Editing a minibinder against a FadR/GntR family regulator

The target is a FadR/GntR family transcriptional regulator from Mycobacteriales.

Target sequence: MALQPVIRRSVPEAVFDQIATDVLSGELPAGSALPSERRLAEVFGVSRPAVREALKRLSAASLVEVRHGGVTTVRDFRRHAGLDLLPQLVFRDGELDAGG

Starting binder: SLPAAIYVYRKGGRLYLRYDGEVYEVTERTVERILRHFMREFPYVEVEEFGSFLIIKFRESPEAPPLIVFILKKEQ

Predicted starting complex, target first:
């Protein structure tokens, strides 16, 4: 028998992780509607309150938003003027070690 | 208002930063420099951990929505 961690992340944290990973990787594209809270609970095999907590945390992290009618959608990421120099910051730090 | 999101993750032993639909291969030093830059530029910085993620929110005031959210995957 392989040893398993005795202490696990909470159910809401596990739901958060699965959805956040898909959003941040682009598997769930911006503007995508998530299944209903009830359907998510069925799919994940968890309680509806656990899904609600995960969705609240996803919204607080700015990964999703709850729209009129209770539909939760994947947020579209916006540009910020302070990040216009990001490509330059990345390029400069790496220096042209490979001609770059 | 929607924030800008910056996602930092590892794939195949390499470190990546995703912003505005673009993916950059970066170093840990680069990520630290970018974070320090924004920590100096914003008066309010909130750090949360939930699940496998570290979430850093940059705000202009404590009650305003964040303008920049850094999301770092803690495990690769």
């Amino acid at each position: 028998m392989a040893l398993q961690p005795v202490i696990r992340r909470s159910v809401p944290e596990a739901v958060f992780d699965q959805i956040a990973t898909d959003v941040l990787s682009g598997e769930l594209p911006a503007g995508s509607a998530l299944p209903s809270e009830r359907r998510l609970a069925e799919v994940f095999g968890v309680s509806r309150p656990a899904v609600r907590e995960a969705l609240k945390r996803l919204s607080a992290a700015s990964l999703v938003e709850v729209r009129h009618g209770g539909v939760t959608t994947v947020r579209d990421f916006r540009r910020h003027a302070g990040l216009d120099l990001l490509p330059q910051l990345v390029f400069r730090d790496g220096e042209l070690d490979a001609g770059g | 208002s929607l924030p800008a999101a910056i996602y930092v993750y590892r794939k195949g032993g390499r470190l990546y930063l995703r912003y505005d639909g673009e993916v950059y291969e970066v170093t840990e030093r680069t990520v630290e420099r970018i974070l320090r830059h924004f920590m100096r530029e914003f008066p309010y910085v909130e750090v949360e951990e939930f699940g496998s993620f570290l979430i850093i929110k940059f705000r202009e005031s404590p009650e305003a929505p964040p303008l920049i959210v850094f999301i770092l995957k803690k495990e690769q």

All the structures described here, and every gain, loss or lack of change, are computed estimates rather than measurements.

The first candidate changes binder serine 52 to valine, and the modelled interface deteriorates relative to the starting design. From its loop, the serine hydrogen bonds to target Arg9 and Asp17, with a backbone bond to Asp17 as well. Valine has no hydroxyl and only brushes target Arg9 and Glu13. Binder Lys73 gains a salt bridge to Asp17, but binder Phe53 and Ile71 leave target Leu24, suggesting that the loop helps seat the nearby hydrophobic residues. The starting design remains the running best.

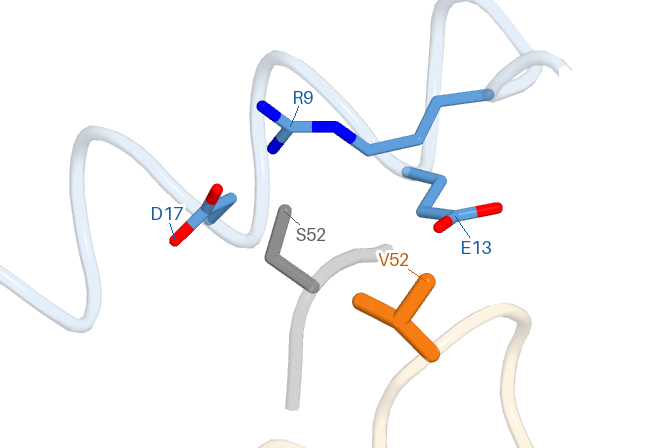
Serine 52 to valine beside target Arg9, Glu13 and Asp17, with the old side chain gray, the new one orange and target residues blue. Only one of the repeated predictions is pictured each time, with dashes for its possible hydrogen bonds; the description keeps to bonds found in a majority of the models.

Changing histidine 37 to arginine, in the binder's first helix, gives a candidate that is expected to be a stronger binder. Histidine has no steady partner, while the longer arginine just reaches target Gly82, Leu85 and Leu89. These faint contacts do not clearly explain the gain, especially as packing is lost at target Ser62 and between binder Phe38 and Gly82. This candidate becomes the running best.

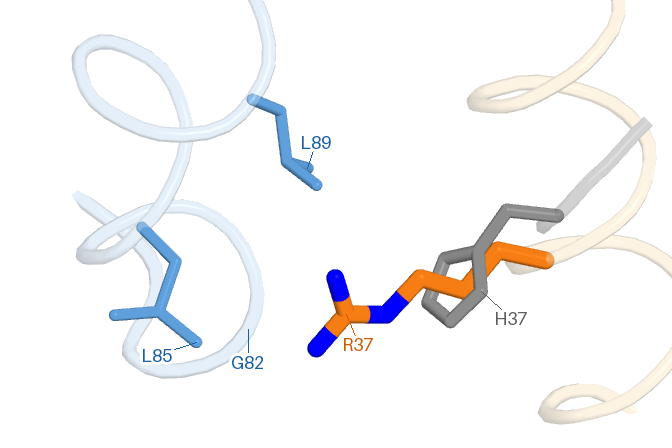
Histidine 37 to arginine, with target Gly82, Leu85 and Leu89.

Next come proline 3 to serine, tyrosine 16 to phenylalanine and valine 23 to threonine, and the modelled interface improves. Serine keeps the proline's backbone hydrogen bond to target Arg78 but gives up its packing on target Phe77. The other two positions, both in strands, have no steady target contact before or after. The contacts offer no reason for the gain, and all three edits are carried forward together.

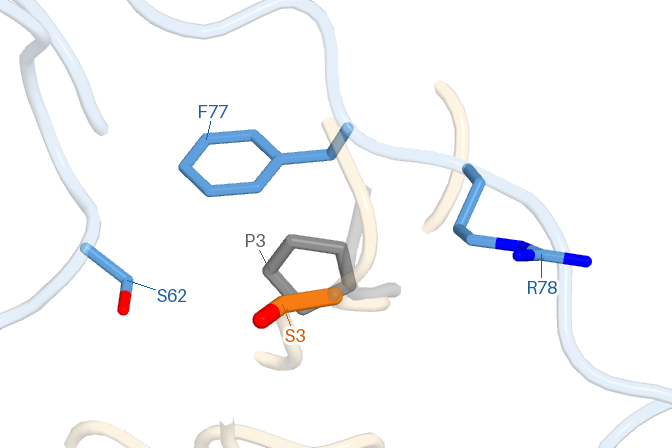
Proline 3 to serine, with target Ser62, Phe77 and Arg78.

With lysine 73 changed to leucine, the candidate is less likely to bind, by the model. Neither side chain holds a steady contact from this binder loop, so the cause is unclear. Lysine stays.

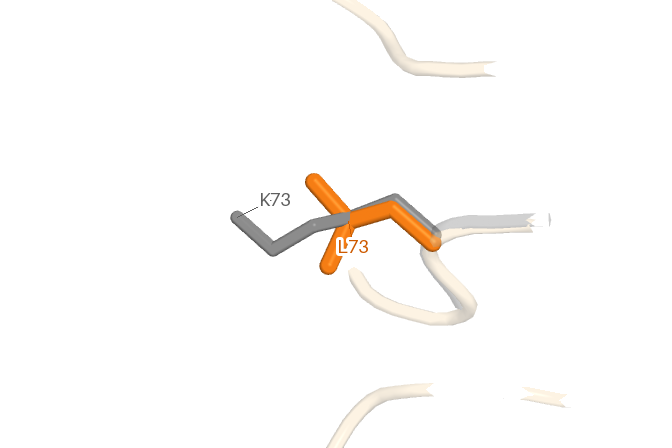
Lysine 73 to leucine, with no target residue close enough to be drawn.

When serine 52 goes to glutamate, the modelled interface deteriorates sharply. The hydrogen bonds to target Arg9 and Asp17 disappear, and glutamate merely grazes target Ile7, Arg9 and Glu13. Binder Phe53 loses target Ala20 and Leu24, binder Ile71 moves from Leu24 to target Leu63, and binder Lys73 ends up near the like charge of Arg9. As with valine, the loop seems to lose its mooring at Asp17. The edit is dropped.

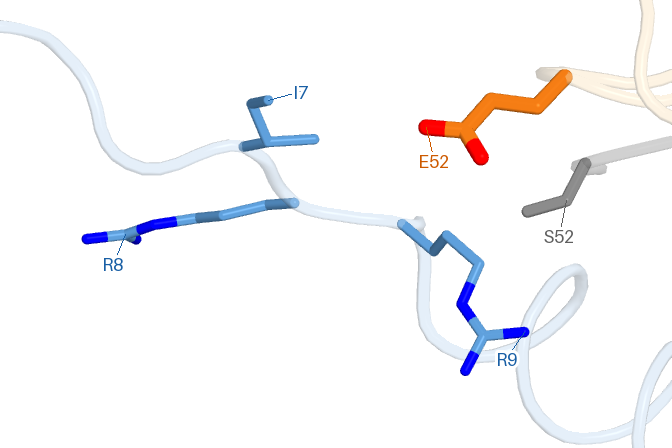
Serine 52 to glutamate, with the old binder laid onto the new pose and target Ile7, Arg8 and Arg9 drawn.

Pairing aspartate 20 to asparagine with threonine 27 to tyrosine leaves the modelled interface about as good as before. Neutral asparagine still rests on target Arg79 but cannot keep the salt bridge. Tyrosine trades a hydrogen bond to target Asp93 for packing on Asp93, Gly94 and Asp97, while binder Arg29 and Arg37 gain hydrogen bonds to the target backbone. Gains and losses may cancel, and neither edit is kept.

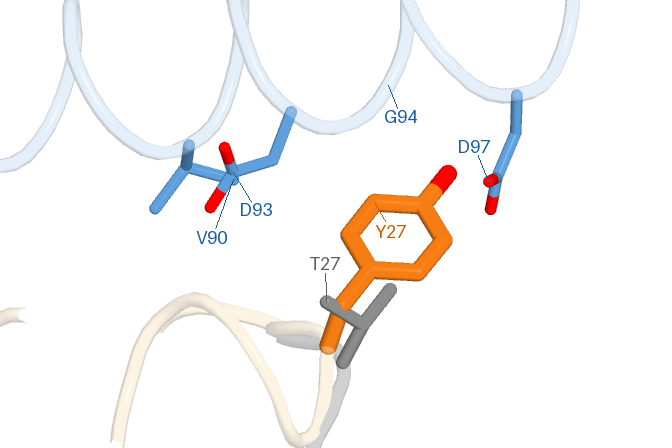
Threonine 27 to tyrosine, with target Val90, Asp93, Gly94 and Asp97.

The candidate with serine 3 back to proline and arginine 29 to glutamate is expected to be a weaker binder. Proline retains the backbone bond to target Arg78 and adds packing on target Ser62. In the first helix, arginine lightly touches target Asp93, whereas glutamate has no steady partner. A negative charge plausibly suits this acidic patch poorly, though the two edits are not separated here. Both are discarded.

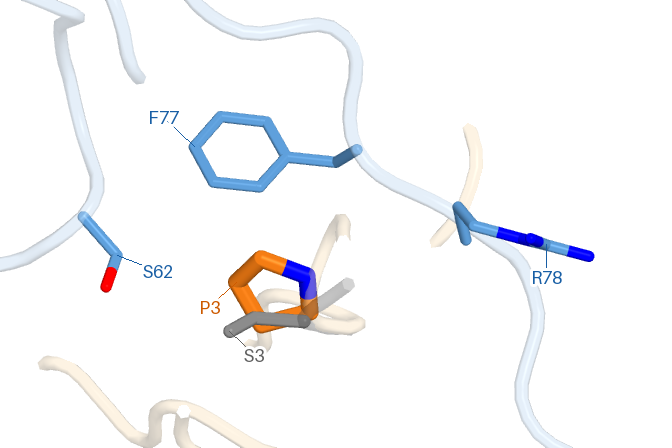
Serine 3 to proline, with target Ser62, Phe77 and Arg78.

Combining arginine 37 to histidine, phenylalanine 50 to leucine and isoleucine 71 to valine makes binding far less likely, by the model. No reliable bound arrangement emerges, so the new contacts cannot be read. In the running best, binder Phe50 lies against target Pro12, Glu13, Phe16 and Arg57, and binder Ile71 against target Leu24. Shrinking both strand residues while undoing a favorable edit at position 37 may remove too much at once. The running best stands.

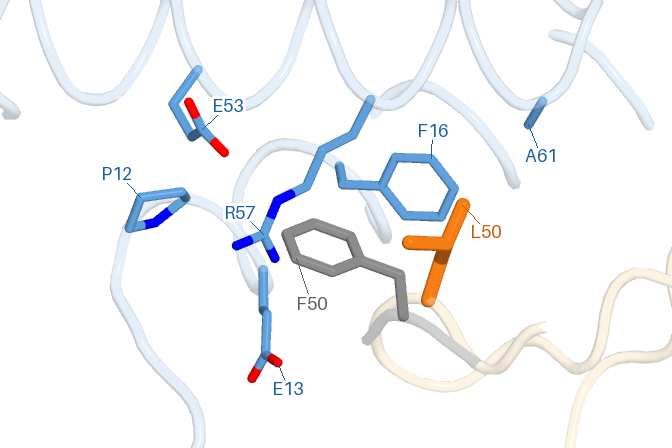
Phenylalanine 50 to leucine, with target Pro12, Glu13, Phe16, Glu53, Arg57 and Ala61.

Another candidate takes tyrosine 7 to glutamine, arginine 33 to lysine and glutamate 49 to tyrosine, and is expected to be a much weaker binder. Glutamine still meets target Leu24, but offers it a polar group in place of an aromatic ring. Lysine fails to keep arginine's salt bridge to target Asp93, and position 49 loses a glancing contact with target Arg57. Binder Arg18 also stops packing on target Ser25. No one edit can be blamed, and none is retained.

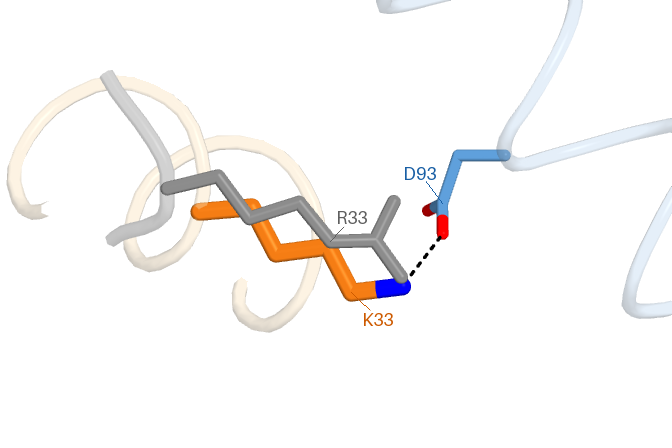
Arginine 33 to lysine, with target Asp93.

With serine 3 to proline and leucine 72 to asparagine, the modelled interface improves greatly. In the sixth strand, leucine has no steady contact, but asparagine's amide hydrogen bonds to target Thr21. Proline keeps the backbone bond to target Arg78 and packs on target Ser62 and Phe77. Its binder neighbors engage too, Leu2 with target Asp76 and Arg78, and Ala4 with Arg78, although binder Ile68 and Ile71 lose packing. Proline also appeared in a less favorable candidate, which points toward asparagine without isolating it. Both edits enter the running best.

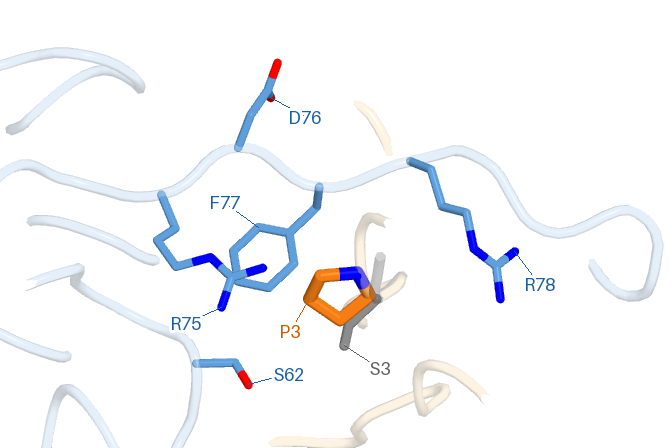
Serine 3 to proline, with target Ser62, Arg75, Asp76, Phe77 and Arg78.

Serine 52 to glutamate is tried again on this new background, and the modelled interface holds roughly steady. This time the backbone hydrogen bond to target Asp17 survives, and glutamate packs against that residue despite their like charges. The hydroxyl is therefore dispensable here, perhaps because the new bond to target Thr21 helps keep the loop in place. Serine stays.

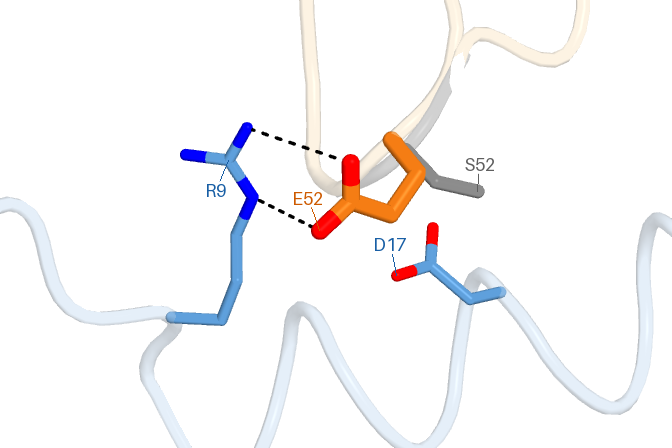
Serine 52 to glutamate, with target Arg9 and Asp17.

Changing phenylalanine 53 to glutamine, in the fifth strand, gives a candidate expected to bind more weakly. The ring spans target Phe16, Asp17, Ala20 and Leu24, while glutamine retains only Phe16. Binder Asn72 also loses its bond to target Thr21. This largely nonpolar helix face appears to prefer a hydrophobic partner, and the edit is set aside.

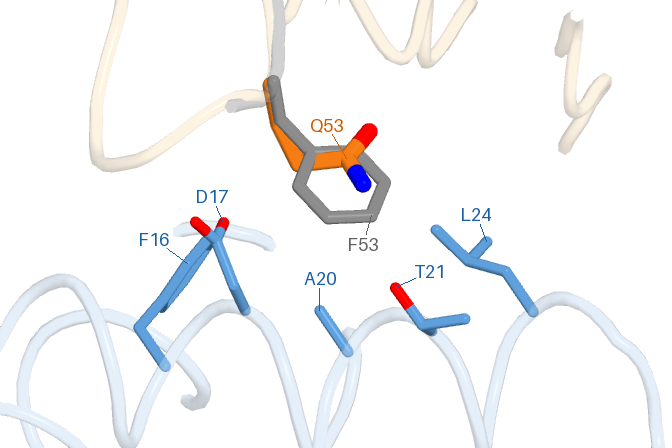
Phenylalanine 53 to glutamine, with target Phe16, Asp17, Ala20, Thr21 and Leu24.

Leucine 2 to methionine together with arginine 33 to methionine leaves the candidate about as likely to bind, by the model. Met2 preserves the packing on target Asp76 and Arg78, without the backbone bond to Arg78. Uncharged Met33 loses the salt bridge to target Asp93, which picks up a hydrogen bond from binder Thr27 instead. That salt bridge thus seems replaceable. Neither edit is adopted.

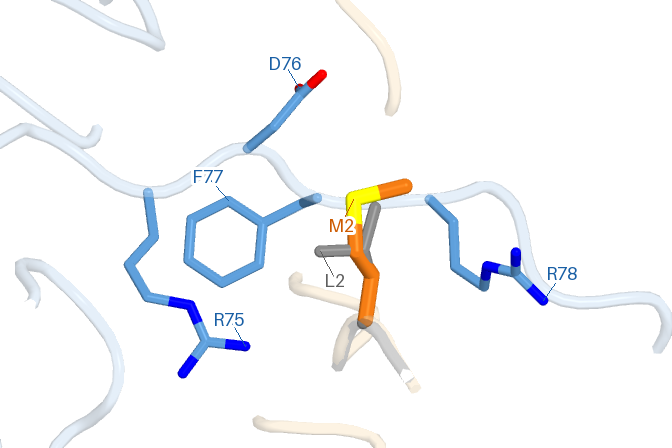
Leucine 2 to methionine, with target Arg75, Asp76, Phe77 and Arg78.

Expected binding hardly changes when phenylalanine 38, in the first helix, becomes leucine. The ring packs on target Leu83, which the smaller side chain only skims, and binder Leu2 and Ala4 loosen their hold on target Arg78. Binder Ile6 and Tyr19 may cover Leu83 well enough. Phenylalanine remains.

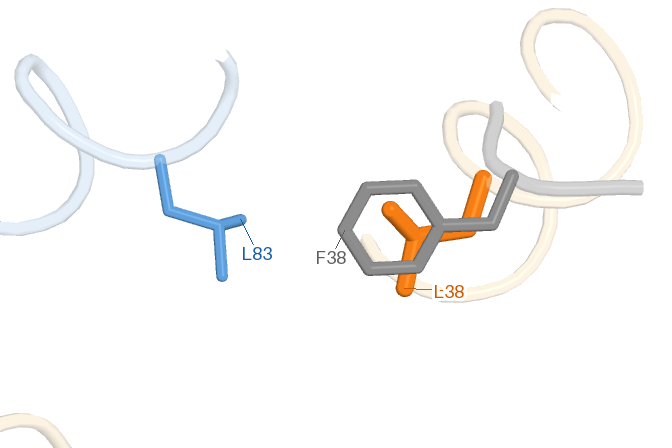
Phenylalanine 38 to leucine, with target Leu83.

After threonine 27 to asparagine and proline 65 to glutamate, both in loops, the modelled interface is neither better nor worse. Asparagine turns a faint contact with target Asp97 into a hydrogen bond. Glutamate comes near target Arg75 as well as Arg78, which proline already grazes, but forms no salt bridge. Such peripheral contacts seem to add little, and the running best is unchanged.

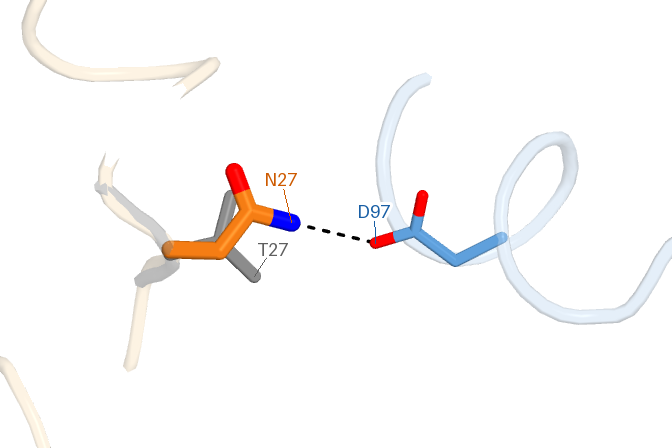
Threonine 27 to asparagine, with target Asp97.

A candidate carrying glutamate 41 to serine and phenylalanine 53 to leucine is expected to bind about equally well. Serine gives up a marginal contact with target His80. Leucine, unlike glutamine, reaches both target Phe16 and Leu24, though it lets go of Asp17 and Ala20. The bond from binder Asn72 to target Thr21 is lost here too, so hydrophobic coverage may be what distinguishes the two replacements. The edits are not kept.

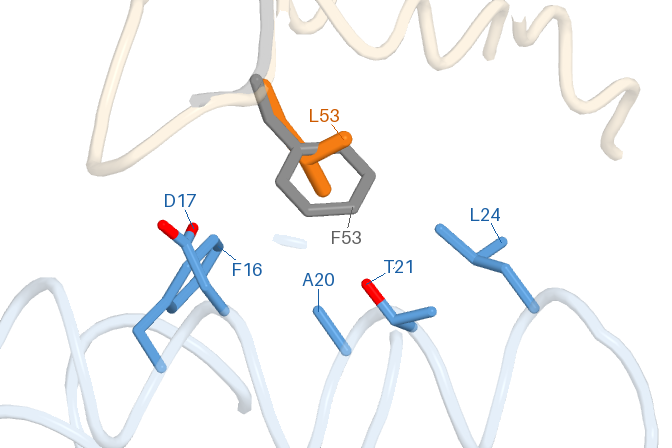
Phenylalanine 53 to leucine, with target Phe16, Asp17, Ala20, Thr21 and Leu24.

Alanine 4 to valine, phenylalanine 42 to tyrosine and phenylalanine 50 to tryptophan together have little effect on the modelled interface. Valine adds target His80 to its packing on target Arg78, and tyrosine hydrogen bonds to His80 where phenylalanine packed. Tryptophan keeps the old ring's partners and extends to target Glu53. Larger side chains fit without evident benefit, so the running best stands.

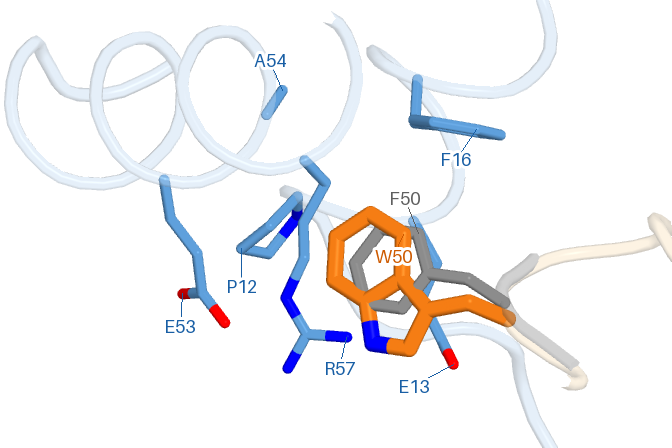
Phenylalanine 50 to tryptophan, with target Pro12, Glu13, Phe16, Glu53, Ala54 and Arg57.

Lysine 73 to asparagine leaves the likelihood of binding much the same, by the model. Neither residue has a steady target contact. Given the earlier leucine result, polarity may matter more than charge in this loop, although the backgrounds differ. Lysine is retained.

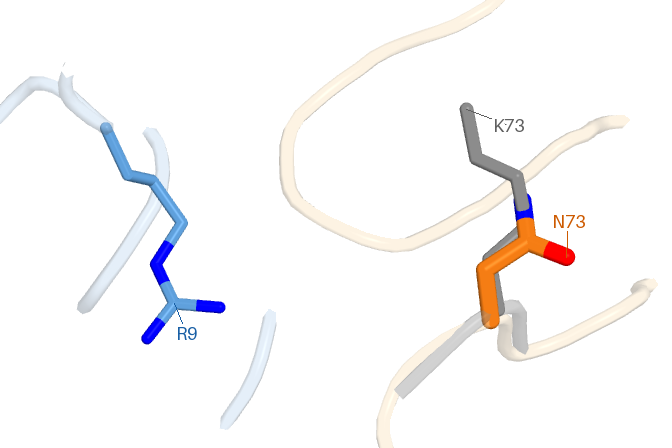
Lysine 73 to asparagine, with target Arg9.

With tyrosine 19 to methionine, phenylalanine 50 to glutamate and lysine 57 to isoleucine, the modelled interface deteriorates. Methionine still packs on target Leu83 and Leu86 but cannot reproduce tyrosine's hydrogen bond to the backbone of target His80. Glutamate gains a salt bridge with target Arg57, yet loses target Pro12 and sits near the like charge of target Glu13, which loses its bond to binder Gly51. Isoleucine forfeits lysine's bond to the backbone of target Ala60. Any of these losses could contribute, and the edits are dropped.

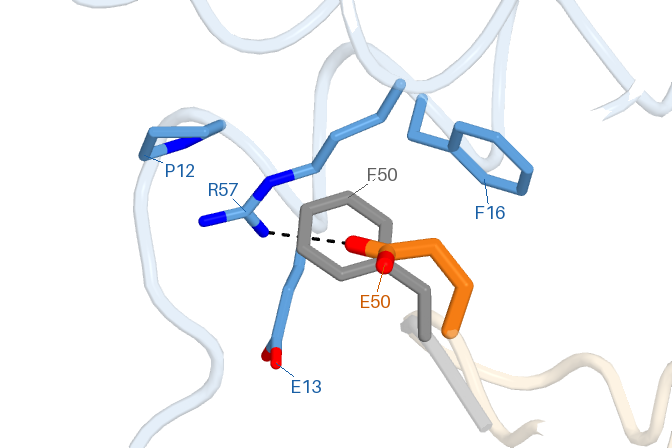
Phenylalanine 50 to glutamate, with target Pro12, Glu13, Phe16 and Arg57.

The best design overall differs from the start by tyrosine 16 to phenylalanine, valine 23 to threonine, histidine 37 to arginine and leucine 72 to asparagine, with Pro3 restored. It is expected to be a much stronger binder, and its interface is predicted with confidence.

Final binder: SLPAAIYVYRKGGRLFLRYDGETYEVTERTVERILRRFMREFPYVEVEEFGSFLIIKFRESPEAPPLIVFINKKEQ

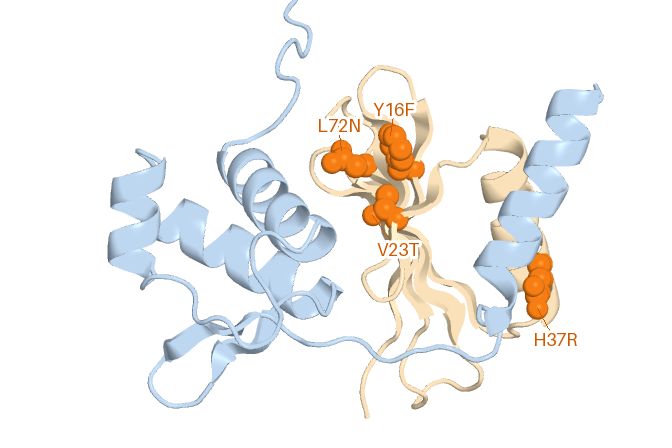
The whole final complex, with the target pale blue, the binder pale orange and side chains that differ from the start as orange spheres.

Against this target, the predictions favor hydrophobic coverage of two regions. Around target Phe16 and Leu24, they favor an aromatic residue at binder position 50 and phenylalanine or leucine at 53, with binder Tyr7 and Phe70 also meeting Leu24. Around target Leu83, Leu86 and Val90, binder Ile6, Leu17, Tyr19, Tyr24 and Val26 supply the packing.

The favored design secures these patches with hydrogen bonds: the binder backbone at 3 to target Arg78, Ser52 to target Asp17, Asn72 to target Thr21, and Tyr19, Arg37 and Lys57 to the target backbone. Binder Arg29 and Arg33 complement target Asp97 and Asp93, though the charge at 33 appears optional. The predictions disfavor glutamine at 53, leucine at 73 and edits that detach position 52 from Asp17. Less certainly, because they were tried only in combination, they also disfavor glutamate at 29, glutamine at 7 and the loss of the ring at 50.